The binder in this run covered a patch of the ferric uptake regulation protein from Brevundimonas where a helix lies beside short strands and a loop. The helix offered a tyrosine, two leucines and two arginines, mixing greasy surface with positive charge. The strands and loop added small hydrophobic side chains, a phenylalanine and exposed backbone. All structures and binding outcomes described here were computed predictions, and none was measured in the lab.

Target sequence: MSHSLEETLSRSGMRVTAQRRWIAQVLGRSSDHPSAEMIHRRLRECGRPVSLATIYRTLRFLCQSGVVQAHEFGDGVARFEPDRGDEHGHLVDLASGEVSDFADDQLNRLLGRIAMDRGYERVAARVSILARPLALSSASSSPPGSRLSSPPLLLLGGARP

Starting design, a minibinder of 66 residues: STRENVREIERARREVVREQRAGGLSPAFYRRAERFASRMFMRLLAHPSEEGFRALMRFKERLDRN

The binder engaged mainly through its second and third helices. Helix 2 brought Ser38, Phe41, Met42 and Leu45 to the interface, and helix 3 brought Glu50, Phe53, Met57, Lys60 and Glu61. Each new design was made from the best design so far and compared with it.

## Design 1: F29M

The first change put methionine in place of the binder's Phe29, a helix 2 residue with no lasting target contact. It was predicted to be tolerated but brought no gain, so it was not kept. Met29 also stayed off the target. The binder shifted, with its Met42 reaching target Glu72 and its Asp64 hydrogen bonding to the backbone of target Ala53, while its Leu45 left target Arg60.

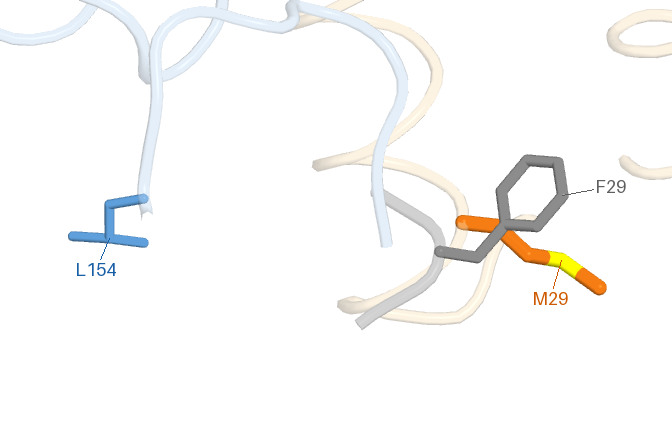
F29M with target Leu154, showing the old side chain in gray, the new one in orange and the target in blue. The close-ups each come from a single predicted structure, whose polar contacts are dashed; only those that persist from model to model count as bonds in the text.

## Design 2: E34L

Binder Glu34, on helix 2, sat near another negative charge, target Glu37. Replacing it with leucine gave a large predicted loss, and the binder could no longer be placed reliably. Removing a repulsion would ordinarily be expected to help, so the contacts do not explain this result.

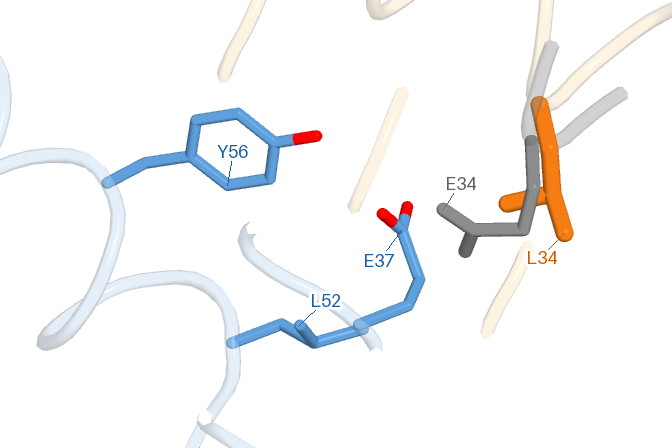
E34L with target Glu37, Leu52 and Tyr56.

## Design 3: R32F

Arg32, on the binder's helix 2, had no consistent partner on the target and became phenylalanine. The predicted effect was neutral, and the starting design stayed in place. The new ring found no partner either, which probably explains why such different chemistry mattered so little.

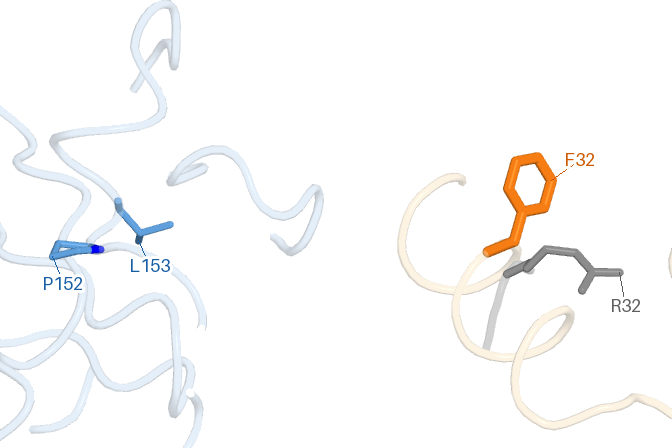
R32F with target Pro152 and Leu153.

## Design 4: F29L and F41R

The binder's noncontacting Phe29 became leucine, while Phe41, nestled among target Tyr56, Leu59, Arg60 and Phe80, became arginine. The pair was predicted to be severely damaging and left no dependable binding arrangement. Position 41 is the likelier cause, since it put a positive charge into a greasy pocket beside an arginine, but neither change was tested alone.

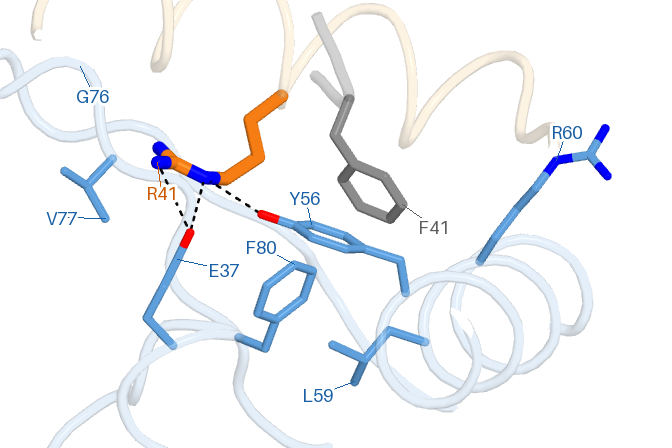
F41R with target residues including Tyr56, Leu59, Arg60 and Phe80.

## Design 5: A12L and L45I

Ala12, on the binder's helix 1 and without steady target contact, became leucine. Leu45, which rested against target Arg60 and Cys63, became isoleucine. The result was a predicted loss. Leu12 made no contact and Ile45 kept both neighbors, so the contacts offer little explanation. Isoleucine branches closer to the backbone and may have suited the helix or the surface less well.

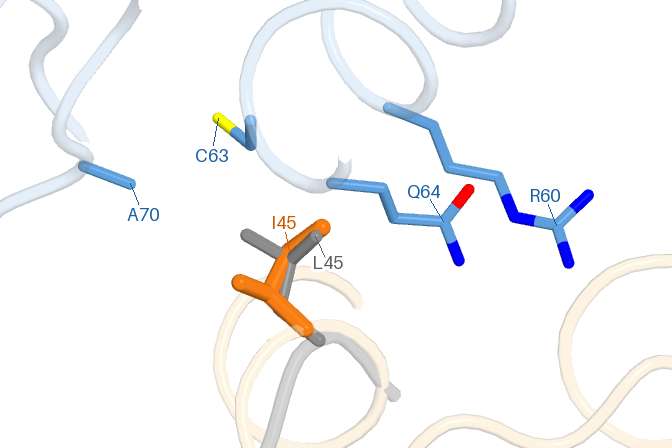
L45I with target Arg60, Cys63, Gln64 and Ala70.

## Design 6: E34L and L45V

Leucine again replaced binder Glu34 near target Glu37, this time with valine replacing Leu45 against target Arg60 and Cys63. The predicted loss was large, and the modelled placement became uncertain. E34L had done much the same alone, so this design revealed little about valine.

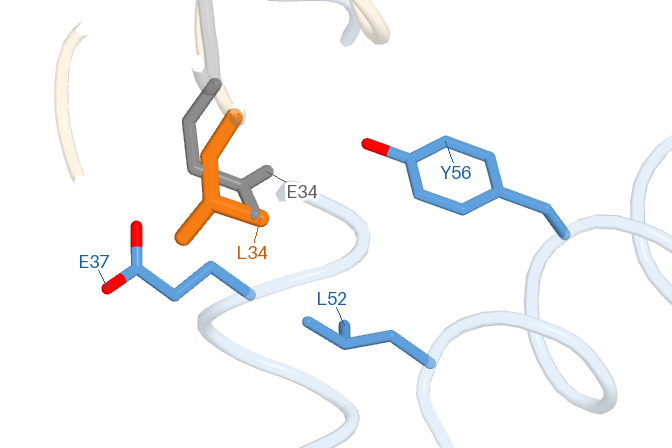
E34L, one of the two changes, with target Glu37, Leu52 and Tyr56.

## Design 7: L45V

Here the only change was to shorten binder Leu45, the neighbor of target Arg60 and Cys63, to valine. This was predicted to be damaging. Val45 touched Cys63 but no longer Arg60, and as the binder shifted, its Lys60 came away from target Leu52. Together with the isoleucine design, this suggests that leucine's reach and shape both mattered.

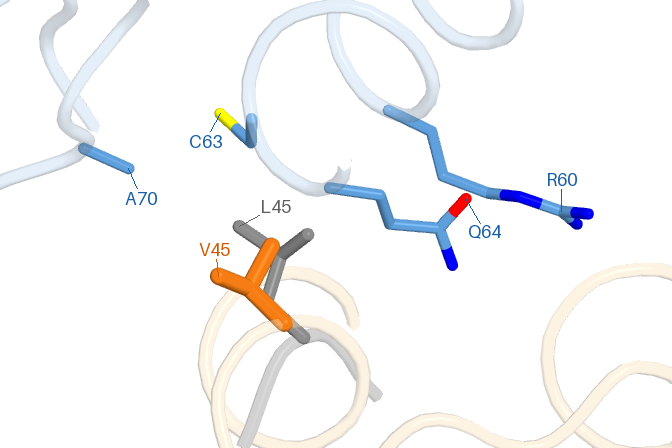
L45V with target Arg60, Cys63, Gln64 and Ala70.

## Design 8: F53E

Phe53, on the binder's helix 3, lay against target Arg57 and Arg60 and was changed to glutamate. A heavy predicted loss followed, with no convincing complex. An acid might seem a natural partner for two arginines, but arginine also has a hydrocarbon stem and a flat head that pack well with aromatic rings. That packing was probably worth more than an added charge.

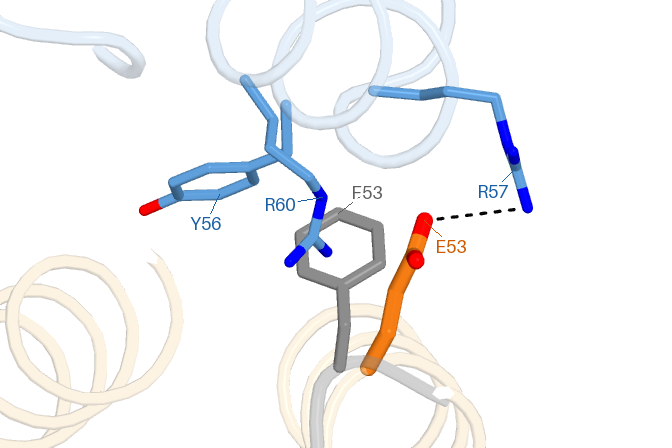
F53E with target Tyr56, Arg57 and Arg60.

## Design 9: F53D

The same binder ring, Phe53, was next replaced with aspartate beside target Arg57 and Arg60. This was predicted to be highly damaging, and the binder's position was again unresolved. With both acids faring alike, loss of the broad ring surface seems a better explanation than the length of the replacement.

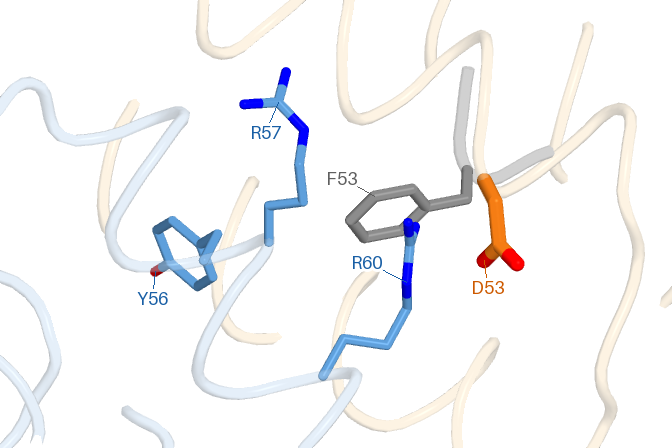
F53D with target Tyr56, Arg57 and Arg60.

## Design 10: E50R

Binder Glu50, on helix 3, formed a salt bridge with target Arg60. Reversing its charge with arginine produced a predicted loss. Arg50 held no stable contact with the target, and the likely cost was trading an attractive pair for two positive charges near each other.

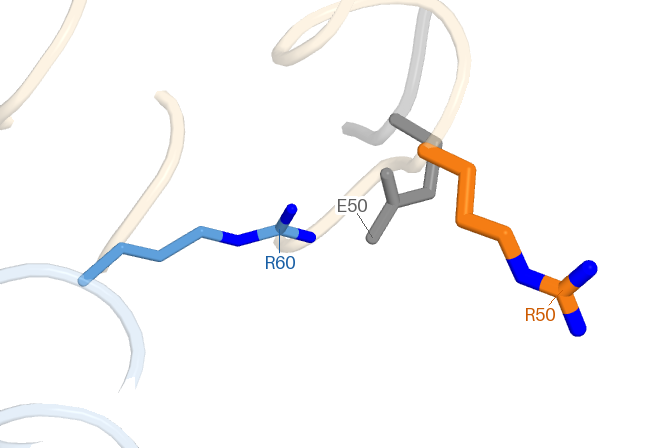
E50R with target Arg60.

## Design 11: F41T

Threonine took the place of binder Phe41 among target Tyr56, Leu59, Arg60 and Phe80. The change was predicted to be very damaging, and no reliable docking remained. This single change showed that position 41 mattered in its own right, presumably because a small, partly polar side chain could not fill the space left by the ring.

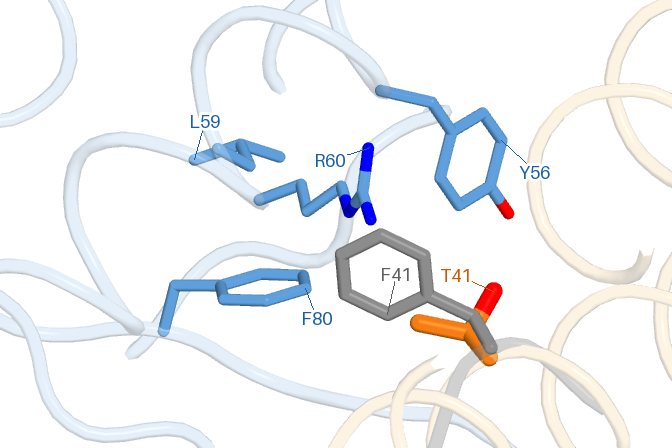
F41T laid onto the earlier design's pose, with target Tyr56, Leu59, Arg60 and Phe80.

## Design 12: R32S and M42Q

The binder's noncontacting Arg32 became serine, and Met42, which leaned on target Ala70, His71 and Ala78, became glutamine. Together they brought a large predicted loss and an ill-defined complex. Glutamine is close to methionine in size, but its polar amide may have been costly to bury against alanines. Position 32 had already accepted phenylalanine, which points toward M42Q, although serine could also have weakened the helix.

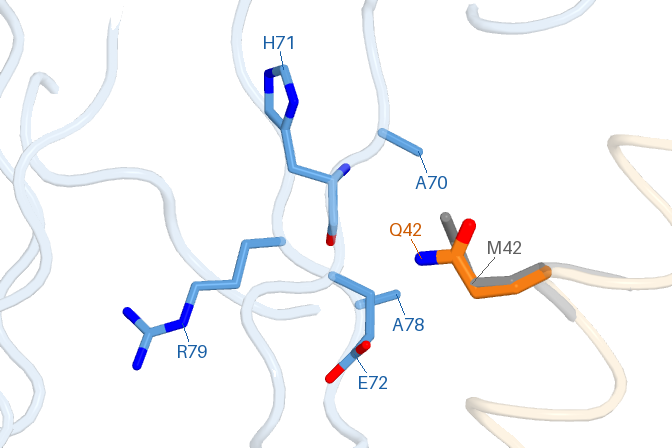
M42Q laid onto the earlier design's pose, with target Ala70, His71, Glu72, Ala78 and Arg79.

## Design 13: E50K

Lysine replaced binder Glu50, the salt bridge partner of target Arg60. The predicted damage was severe, and the binder had no trustworthy position on the target. Both positive replacements had now lost ground, consistent with a preference for an acid here. The contacts do not explain why lysine fared worse than arginine.

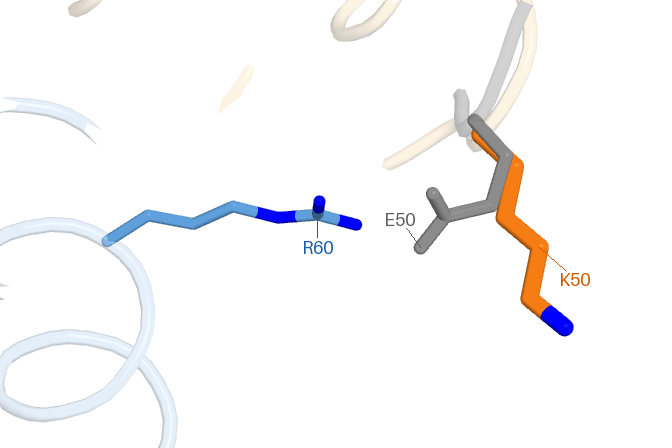
E50K with target Arg60.

## Design 14: S38D

Ser38, on the binder's helix 2, touched target Val77 and hydrogen bonded to the backbone of target Ala78. Changing it to aspartate was predicted to be advantageous, and this became the best design so far.

Asp38 kept both interactions, added packing against Ala78 and formed a hydrogen bond to target Tyr56. Binder Met42 also reached target Glu72. A carboxylate has two oxygens that can accept hydrogen bonds, which probably let one compact side chain link the target's loop to its helix.

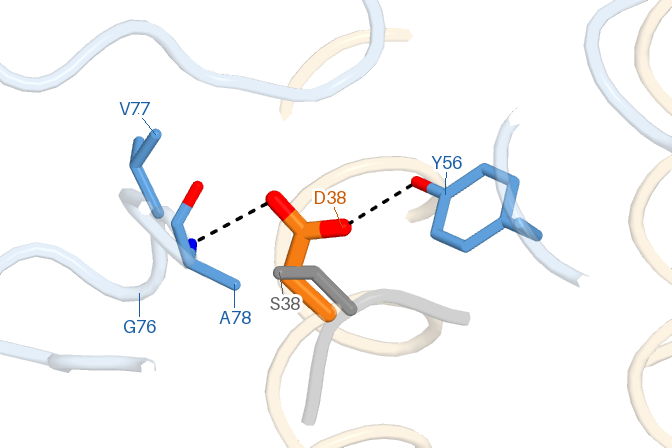
S38D with target Tyr56, Gly76, Val77 and Ala78.

## Design 15: E34K and R39H

With Asp38 carried forward, binder Glu34, lying against target Glu37, became lysine, and Arg39, which grazed target Gly76, became histidine. The pair was predicted to be tolerated, with no advantage, and was not kept. Lys34 formed a salt bridge with Glu37, while His39 had no lasting contact. Salt bridges exposed to water often add little, though the two changes might also have offset each other.

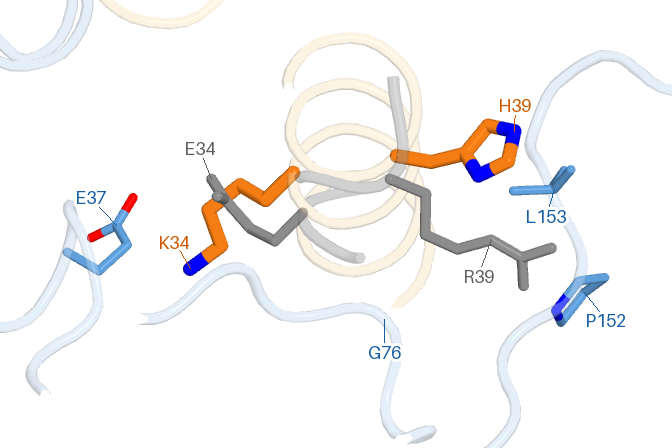
R39H and E34K with target Glu37, Gly76, Pro152 and Leu153.

## Design 16: E15V and F41V

Valine replaced two binder residues: Glu15, on helix 1 without a target partner, and Phe41, among target Tyr56, Leu59, Arg60 and Phe80. The predicted loss was large, leaving the binding arrangement uncertain even with Asp38 present. A contribution from E15V cannot be excluded, but the result fits the idea that position 41 needed bulk as well as hydrophobicity.

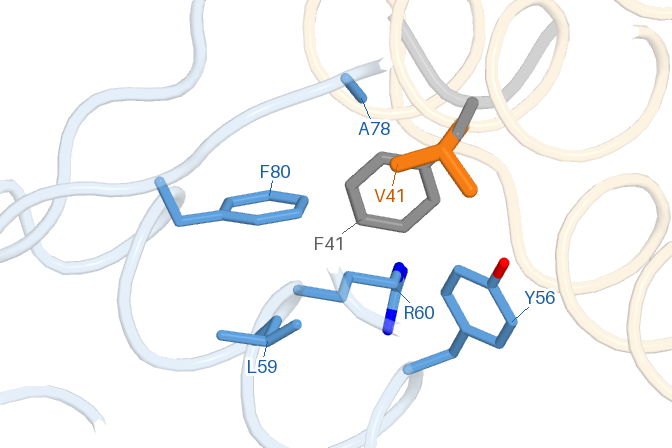
F41V with target Tyr56, Leu59, Arg60, Ala78 and Phe80.

## Design 17: D38W

Binder Asp38, which touched target Val77 and hydrogen bonded to target Tyr56 and the Ala78 backbone, became tryptophan. This was predicted to be strongly damaging, and no credible placement emerged. Serine and aspartate are both small and can accept hydrogen bonds. Tryptophan lacks their side-chain oxygens and probably crowded the loop too.

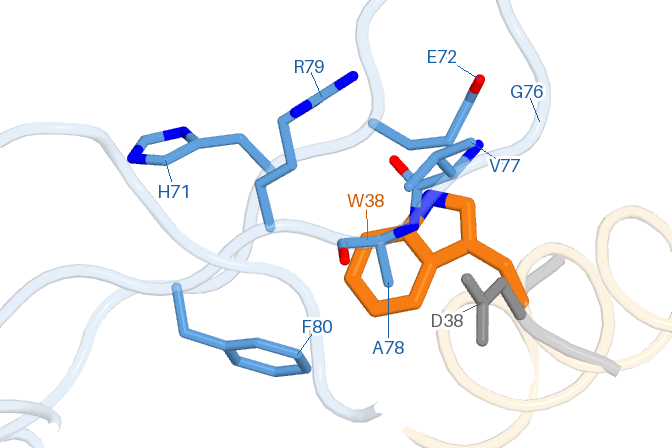
D38W laid onto the earlier design's pose, with target residues including Gly76, Val77, Ala78 and Phe80.

## Design 18: E34L and A37I

Binder Glu34, beside target Glu37, became leucine, and Ala37, a turn along helix 2 with no steady target contact, became isoleucine. The pair gave a predicted gain and was kept.

Ile37 settled against target Tyr56, while Leu34 only brushed Glu37. The binder shifted, and its Lys60 lost contact with Tyr56. New hydrophobic packing on the tyrosine is a plausible reason for the gain, perhaps helped by removing a repulsion. However, A37I was never tried alone, and the earlier losses with E34L came without either Asp38 or Ile37, so the credit belongs to the pair in this setting.

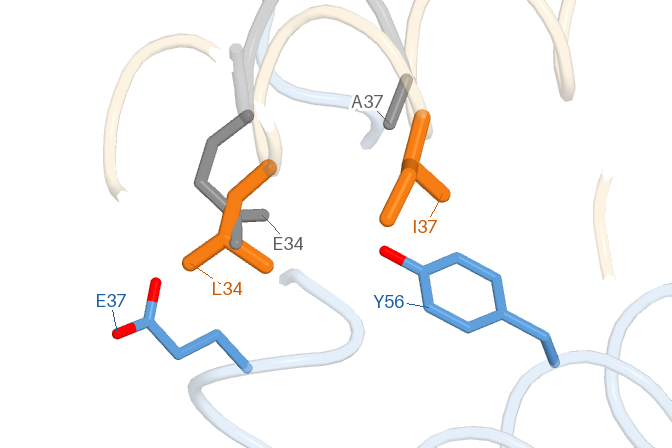
E34L and A37I with target Glu37 and Tyr56.

## The final design

Design 18 was the best overall. It carried E34L, A37I and S38D, had a confidently modelled interface, and showed a large predicted gain over the start.

Final sequence: STRENVREIERARREVVREQRAGGLSPAFYRRALRFIDRMFMRLLAHPSEEGFRALMRFKERLDRN

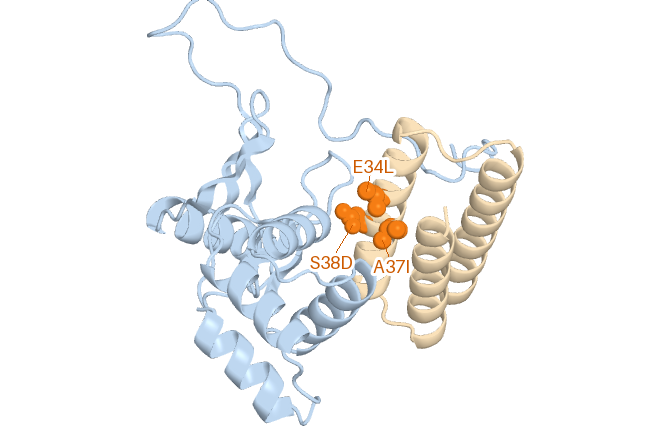
The whole final complex, with the target in pale blue, the binder in pale orange and the side chains that differ from the start as orange spheres.

## What this target wants from a binder

The predictions favor a hydrophobic center with well-fitted side chains. On the binder, that means a large ring at 41 among target Tyr56, Leu59, Arg60 and Phe80, another at 53 across target Arg57 and Arg60, and leucine at 45 reaching target Arg60 and Cys63. Methionine at 42 appears to suit the strand and loop, although it was only replaced alongside another change.

Around that center, they favor aspartate at binder position 38, linking target Tyr56 to the Ala78 backbone, and glutamate at 50 facing target Arg60. With Asp38 present, they also favor the binder's Leu34 and Ile37 together, the latter covering Tyr56. Binder Met57, Lys60 and Glu61 contacted the target helix throughout the retained designs, Glu61 through a salt bridge to target Arg57, but none was varied.

The predictions argue against small or charged residues at binder position 41, acids at 53, positive charges at 50, a bulky ring at 38, and valine or probably isoleucine at 45. They also caution against matching charges without considering packing: the target's arginines paired with acids at binder positions 50 and 61, yet at 53 the favored partner was an aromatic ring.